Shaping a minibinder against an FCP1 homology domain

Our target was an FCP1 homology domain-containing protein, possibly just one domain of it.

Its sequence: MGGLIPRKKENICVDFDGVLNDYQGYDGDNLGRPRPGAKEFLEKLSKKYNVIIFSARNYTKIIPWLNKHNLQTYVHNVTGFKPAKVKCFVDDRAIQFDGDYDETLERISNFRTYWEEDG

The site combined a helical stretch from Tyr59 to Asn67, a strand from Asn77 to Thr79, and loop residues including Asn58, His76 and Phe81. Facing it was a minibinder of 94 residues, which used its first and fourth helices.

The starting binder: SNSSESKQKLNEAKDYFDKLAKEHPKDAKLFKKMKKEYKKLWKERFGLTPKELRKKKKEFKKKIKKYAHMSKEEIEDVFAVLDFRFAFLIRQIQ

In silico complex, binder last:
Amino acid sequence: MGGLIPRKKENICVDFDGVLNDYQGYDGDNLGRPRPGAKEFLEKLSKKYNVIIFSARNYTKIIPWLNKHNLQTYVHNVTGFKPAKVKCFVDDRAIQFDGDYDETLERISNFRTYWEEDG
Amino acid sequence: SNSSESKQKLNEAKDYFDKLAKEHPKDAKLFKKMKKEYKKLWKERFGLTPKELRKKKKEFKKKIKKYAHMSKEEIEDVFAVLDFRFAFLIRQIQ
Repeated sequence: MGGLIPRKKENICVDFDGVLNDYQGYDGDNLGRPRPGAKEFLEKLSKKYNVIIFSARNYTKIIPWLNKHNLQTYVHNVTGFKPAKVKCFVDDRAIQFDGDYDETLERISNFRTYWEEDG
Repeated sequence: SNSSESKQKLNEAKDYFDKLAKEHPKDAKLFKKMKKEYKKLWKERFGLTPKELRKKKKEFKKKIKKYAHMSKEEIEDVFAVLDFRFAFLIRQIQ
């Protein structure tokens, strides 16, 4: 080969509700609008990574929403199943495990999303 | 590539056409026929080109526009999902 072969893009999982849409709790099929800055975020992320929307919400609702907001070209896949070989997860309901089980249990007990609390 | 992911995507497609047939009984025959055709495309995909797959996608969309008893908004949603489905097929054969 005449040069370096580019490595395949790594996968980044991005949650839908509360990360990409303006979410204030479950409201049925009303998915809301994209959060301010979500389009720029997806555009920048998709340049380096395969963006996978990983959500329990039905992909048949998410995909038309992406199309209506002109976001579909930034998204590699939409799935309710955890993909293999993921670099990291962007999720408003996540705790990054650092190897300390007792501390993690306390963080779980006190956990709230950014949209559920005043700081 | 992950064969489990590939099989999952086929099952998602089959389930989607079944959902459309259940939700739109007047169009059930149309969507059952599309389900069968999509399964055949899936089985034969490595003998097809991206151009041939895009042509097949356009044929699906034309049949829906001509025969489906769905609102314009519902048709646009189906088209978005079909675009997603065929984009996955095209990625697999490249």

Every structure and outcome here was computed, and none was measured. Each step was made on the working design, the best so far, and compared with it.

We began with the binder's Val81 to Ile, and predicted affinity improved. In the fourth helix, valine had rested against the target's Pro64 alone, while isoleucine also reached Thr60 and Ile63. Its extra carbon probably filled spare room along this largely nonpolar patch. Ile81 joined the working design.

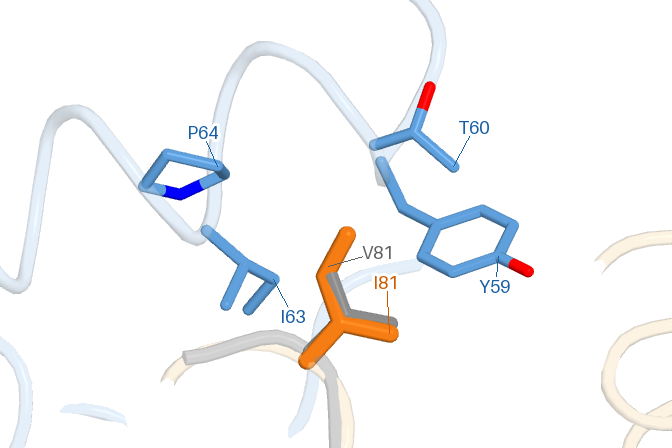
Val81 to Ile beside the target's Tyr59, Thr60, Ile63 and Pro64, with the old side chain gray, the new one orange and target residues blue. Only one of the repeated predictions is pictured each time, with dashes for its possible hydrogen bonds; a bond that most other predictions lack is treated as absent in the text.

With Arg91 to His, the binder was expected to bind less strongly. Arginine had lain against the target's His76 and hydrogen-bonded to both its backbone and side chain. Histidine kept the packing but neither bond, presumably for lack of reach. Arg91 stayed.

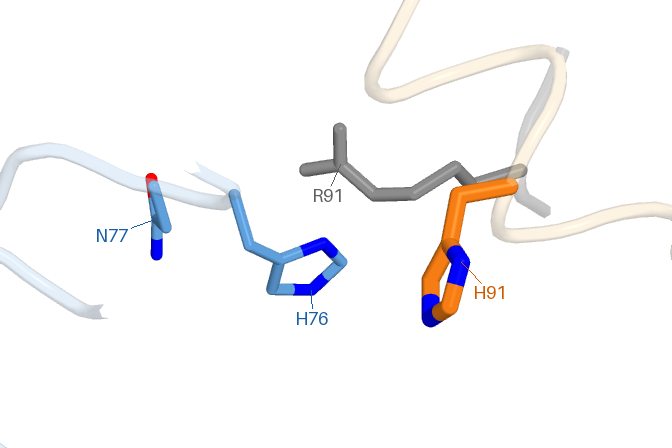
Arg91 to His near the target's His76 and Asn77.

Next came Glu5 to Lys, Asp77 to Leu and Ile81 to Leu. The predicted call was much reduced binding, with no reliable placement on the target. Glu5 had hydrogen-bonded to the target's Asn77, and the other two had met its Pro64. Without a trustworthy structure, we could not say which loss mattered.

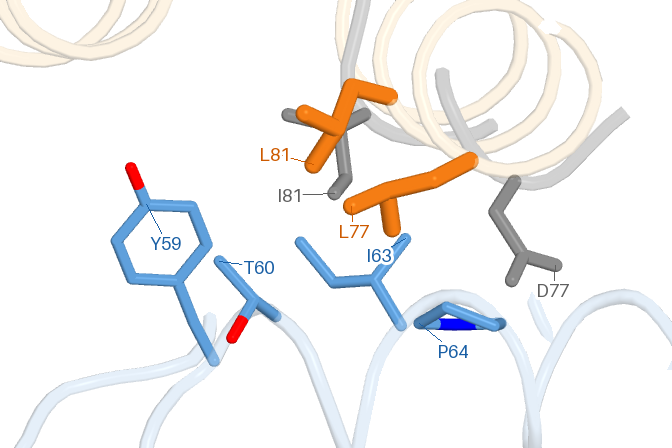
Ile81 to Leu and Asp77 to Leu near the target's Thr60, Ile63 and Pro64.

Glu12 to Gln, Ile81 to Leu and Arg91 to Ala together lowered predicted affinity sharply. Again the binder's position was uncertain. Glu12 had contacted the target's Tyr59, and alanine had no side chain capable of replacing arginine's bonds to His76.

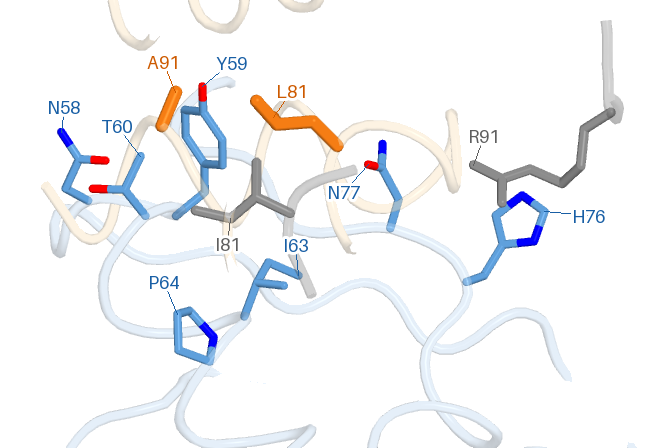
Ile81 to Leu and Arg91 to Ala, laid onto the earlier design's pose, near the target's Thr60, Ile63, Pro64 and His76.

For Glu12 to Ile, Ile81 to Leu and Arg91 to His, predicted affinity was badly compromised, and no convincing complex emerged. All three unplaced variants shared Leu81, which branches farther from the backbone than isoleucine and may have fitted the patch poorly. But it was never tried alone, and His91 had already carried a cost. None of these variants was kept.

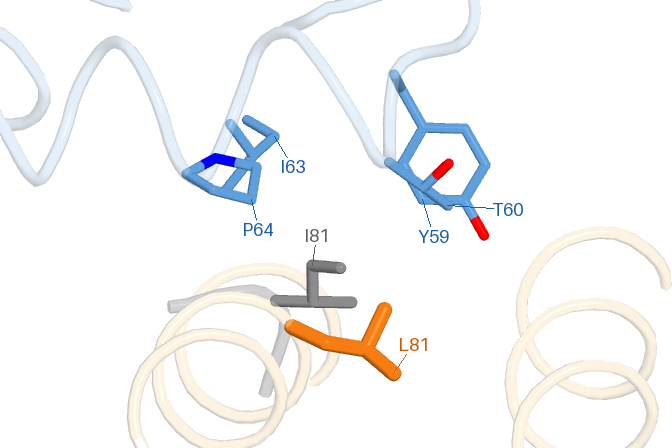
Ile81 to Leu, laid onto the earlier design's pose, near the target's Thr60, Ile63 and Pro64.

Given Tyr16 to Phe, the binder was predicted to hold on less tightly. Tyrosine, in the first helix, had packed against the target's Thr60, whereas phenylalanine only grazed Tyr59. The hydroxyl may have suited this partly polar surface, although it showed no hydrogen bond to the target. We kept tyrosine.

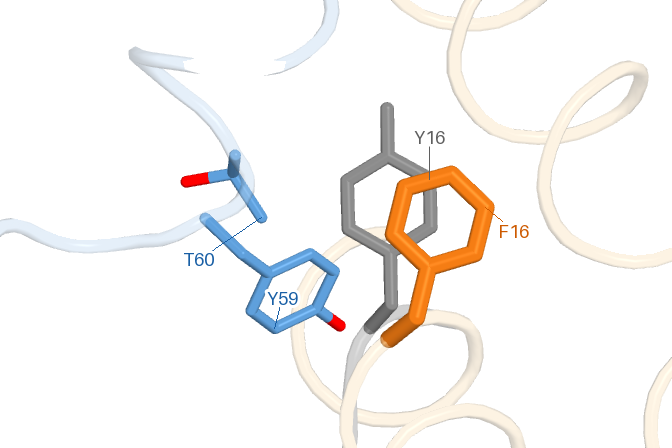
Tyr16 to Phe beside the target's Tyr59 and Thr60.

We then looked at Lys72 to Glu, Glu76 to Thr and Arg85 to Met, and the prediction was enhanced binding. Met85 gave up arginine's hydrogen bond to the target's Tyr59 but still packed on it, as a flexible, sulfur-containing chain can do well on a ring. Thr76 brushed the target's Asn67, and position 72 stayed out of contact.

The first helix also traded contacts. Ser4 and Glu5 gained packing on the target's Phe81, and Glu5 bonded to its Thr79, while bonds from Lys9 to the target's Asn77 and from Glu12 to its Tyr59 disappeared. No single change could take the credit, and all three were carried forward.

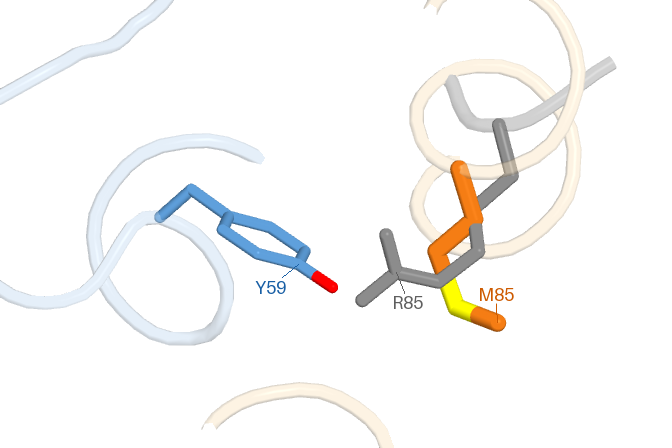
Arg85 to Met against the target's Tyr59.

Asn2 to Asp, Ser4 to Pro and Lys19 to Arg raised the computed affinity. Lys19 had made no lasting contact, but arginine hydrogen-bonded to the target's Thr60, despite the like charge of Lys61 nearby. Pro4 took over serine's packing on Phe81, and position 2, in a loop, remained free of the target. Lys9 regained its bond to the target's Asn77, and the binder's Asp77 bonded to Asn67. These added bonds plausibly helped, and the whole set entered the working design.

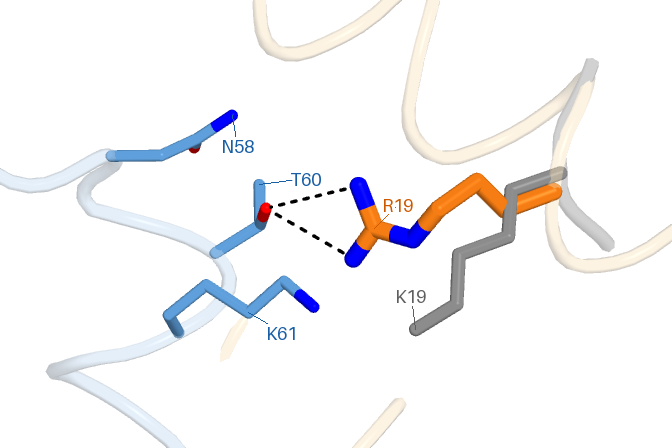
Lys19 to Arg near the target's Asn58, Thr60 and Lys61.

With Glu5 to Gln, Gln8 to Tyr and Ala80 to Asn, predicted affinity was severely compromised. Gln5 still touched the target's Phe81 but lost glutamate's bonds to Asn77 and Thr79. Tyr8 added Gly80 to its Phe81 contact, and Asn80 met Asn67 as alanine had. Lys9 also came away from the target's Tyr59, and Glu12 from Asn58, suggesting a less well seated first helix. The set was dropped.

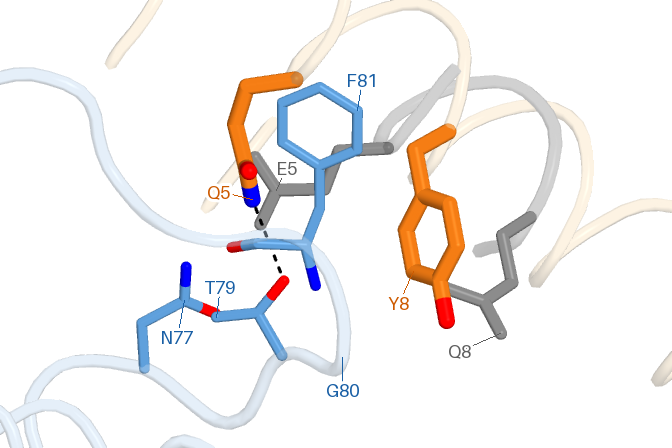
Glu5 to Gln and Gln8 to Tyr near the target's Asn77, Thr79, Gly80 and Phe81.

Changed by Phe84 to Tyr alone, the binder was expected to bind far less strongly. Phenylalanine had nestled among the target's Tyr59, Ile63, Asn77 and Val78. Tyrosine kept most of that packing and added hydrogen bonds to Asn77 and the Val78 backbone, while Arg91 lost its packing on His76. Perhaps fitting a hydroxyl into this snug spot cost more than the bonds repaid. Phe84 stayed.

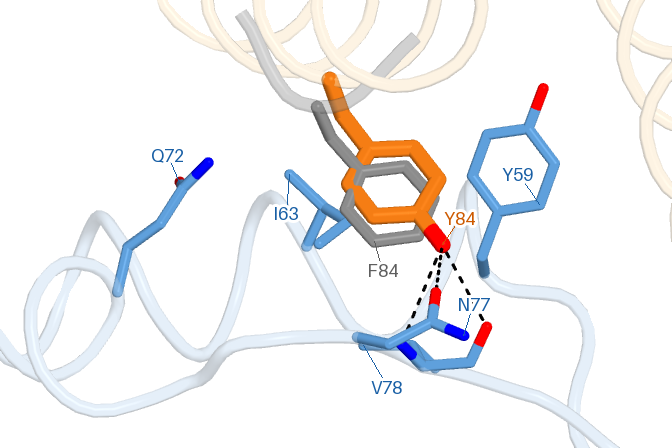
Phe84 to Tyr among the target's Tyr59, Ile63, Asn77 and Val78.

For Tyr16 to Phe, Arg19 to Glu and Lys62 to Arg, the predicted call was greatly reduced binding. Phe16 only skimmed the target's Tyr59 and Thr60. Glu19 made no steady contact, forfeiting the Thr60 bond, and the binder's Asp77 lost its bond to Asn67. Position 62, in the third helix, was clear of the target either way. We set this variant aside.

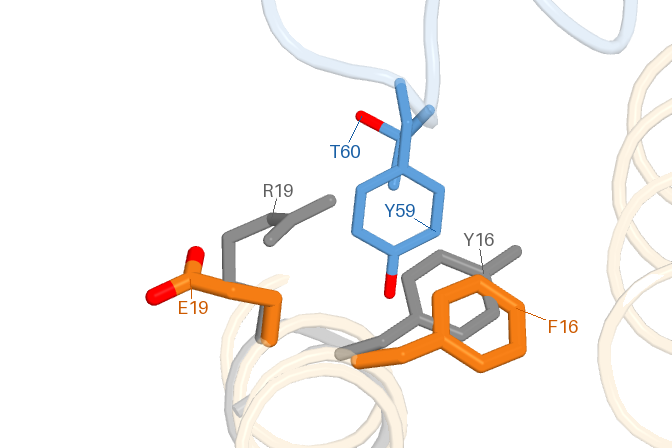
Arg19 to Glu and Tyr16 to Phe near the target's Tyr59 and Thr60, with the old binder laid onto the new pose.

Glu5 to Tyr, Glu12 to Asp and Arg91 to Glu drove predicted affinity far down. Asp12 preserved the packing on the target's Asn58 and Tyr59. However, Tyr5 lost both of glutamate's hydrogen bonds and hardly touched Phe81, and Glu91 let go of His76. Losing two polar anchors at once was a likely cause, and the working design stood.

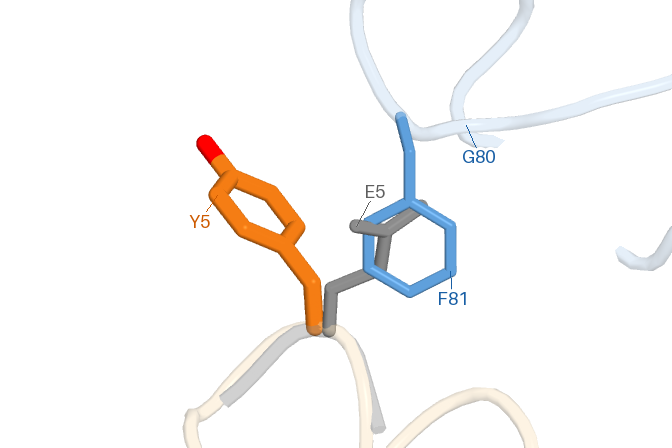
Glu5 to Tyr near the target's Gly80 and Phe81, with the old binder laid onto the new pose.

Under Arg19 to Gln, Ala80 to Tyr and Arg91 to Glu, modelled affinity was heavily compromised. Gln19 bonded to the target's Lys61 in place of Thr60, and Tyr80 reached past Asn67 to bond with Gln72. Against those gains, Glu5 lost its bond to the target's Asn77 and Glu91 scarcely met His76. A carboxylate cannot donate a hydrogen bond to a backbone carbonyl as arginine can. Nothing was carried forward.

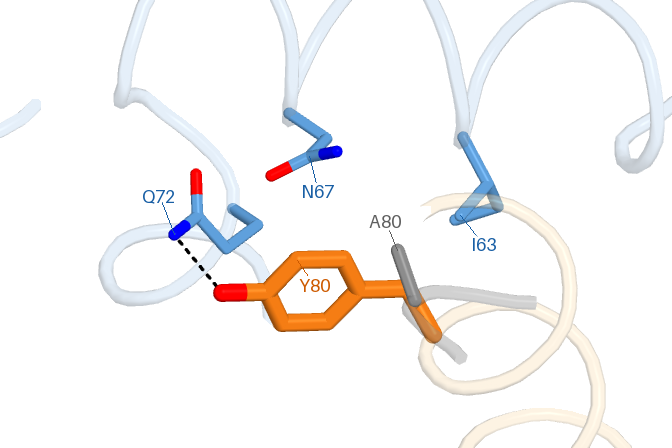
Ala80 to Tyr near the target's Ile63, Asn67 and Gln72.

With Tyr16 to Phe, Arg19 to Glu and Trp42 to Phe, the binder was predicted to bind more weakly. This time Phe16 did pack on the target's Thr60, and Glu19 formed a salt bridge with Lys61. But Arg19's bond to Thr60 was gone, as was the bond from the binder's Asp77 to Asn67. Position 42 had no steady target contact before or after. Matching the charge had not sufficed, and the set was dropped.

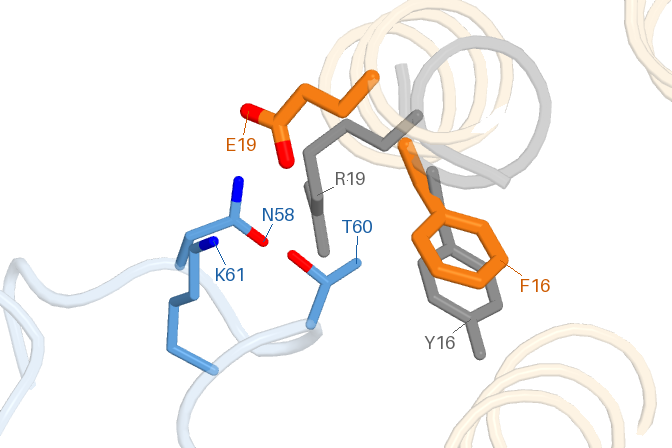
Arg19 to Glu and Tyr16 to Phe near the target's Asn58, Thr60 and Lys61.

We looked at Ala13 to Ser, Arg19 to Tyr and Ile81 to Thr, and the computation indicated reduced binding. Ser13 gained a hydrogen bond to the target's Tyr59 as Lys9 lost one, and the binder's Asp77 paired with Lys68. Tyr19 gave up the Thr60 bond and only brushed Lys61. Thr81, smaller and more polar than isoleucine, kept Thr60 but left Ile63 and Pro64. Those losses probably outweighed the gains, so we kept the working design.

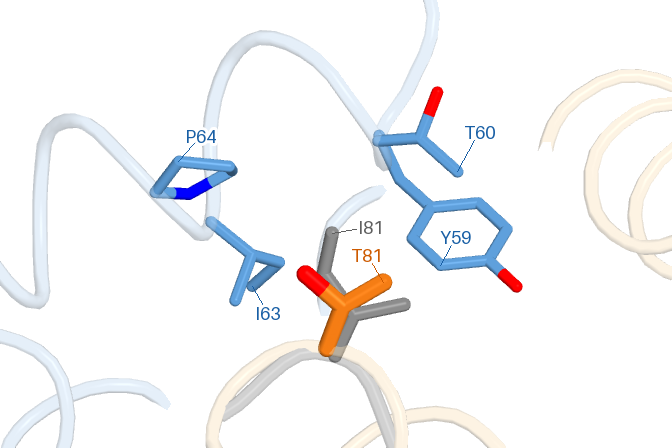
Ile81 to Thr near the target's Thr60, Ile63 and Pro64.

Tyr38 to Phe lowered predicted affinity a great deal. Neither residue, in the second helix, made steady contact with the target, so direct contacts did not explain it. Yet Glu5 lost its bond to the target's Thr79 and Lys9 left Tyr59, though Glu12 gained a bond there. The hydroxyl may have helped position the binder's own helices, and it was retained.

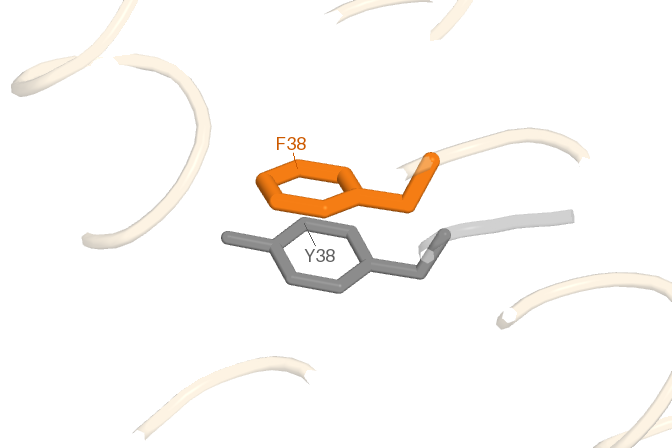
Tyr38 to Phe, with no target residue close enough to be drawn.

For Glu5 to Asp, Tyr16 to Leu and Ala80 to Met, predicted affinity was compromised. The shorter Asp5 kept the bond to the target's Thr79 but missed Asn77. Leu16 still packed on Thr60, and Met80 added Ile63 and Gln72 to its Asn67 contact. Asp15 also bonded to the target's Asn58, and Arg19 packed on Lys61. The added contacts did not make a better design, and the set was dropped.

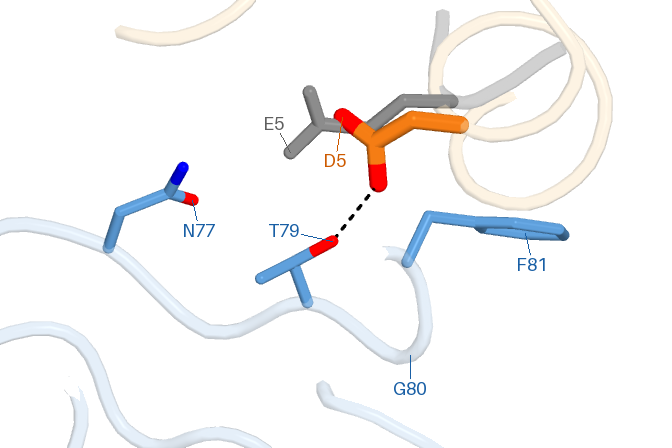
Glu5 to Asp near the target's Asn77, Thr79, Gly80 and Phe81.

The best design overall therefore combined Val81 to Ile with the two retained sets: Lys72 to Glu, Glu76 to Thr and Arg85 to Met, then Asn2 to Asp, Ser4 to Pro and Lys19 to Arg. It was predicted to bind far better than the start, with a confidently modelled interface.

Its sequence: SDSPESKQKLNEAKDYFDRLAKEHPKDAKLFKKMKKEYKKLWKERFGLTPKELRKKKKEFKKKIKKYAHMSEEEITDVFAILDFMFAFLIRQIQ

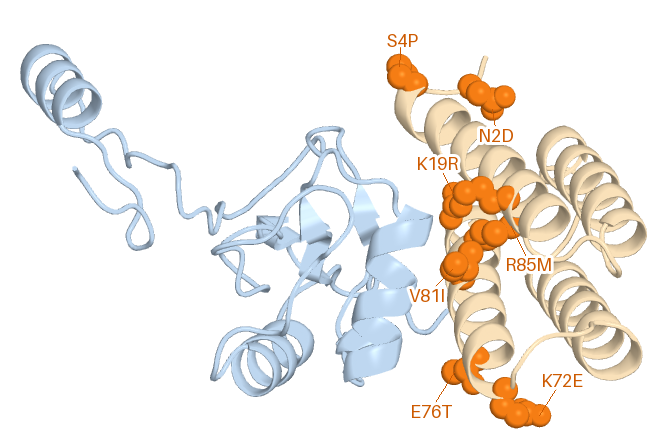
The whole final complex, with the target pale blue, the binder pale orange and side chains that differ from the start as orange spheres.

So what did this target want? The predictions favored a nonpolar center on the binder's fourth helix, with Ile81 across the target's Thr60, Ile63 and Pro64, and Phe84 between its helix and strand. Around that center they favored long polar side chains, with Arg91 reaching the target's His76 and Tyr16 against its Thr60. Glu5 bridging the target's Asn77 and Thr79, Arg19 bonding to Thr60, Met85 on Tyr59 and a small Ala80 also belonged to the favored design, though their evidence came only from grouped changes. Lys9, never varied, linked the target's Tyr59 to its strand.

The predictions argued against adding a hydroxyl at binder position 84, removing one at 16 or 38, or shortening Arg91, and more tentatively against leucine or threonine at 81. New hydrogen bonds or salt bridges were no guarantee of stronger predicted binding when established contacts were lost along the way.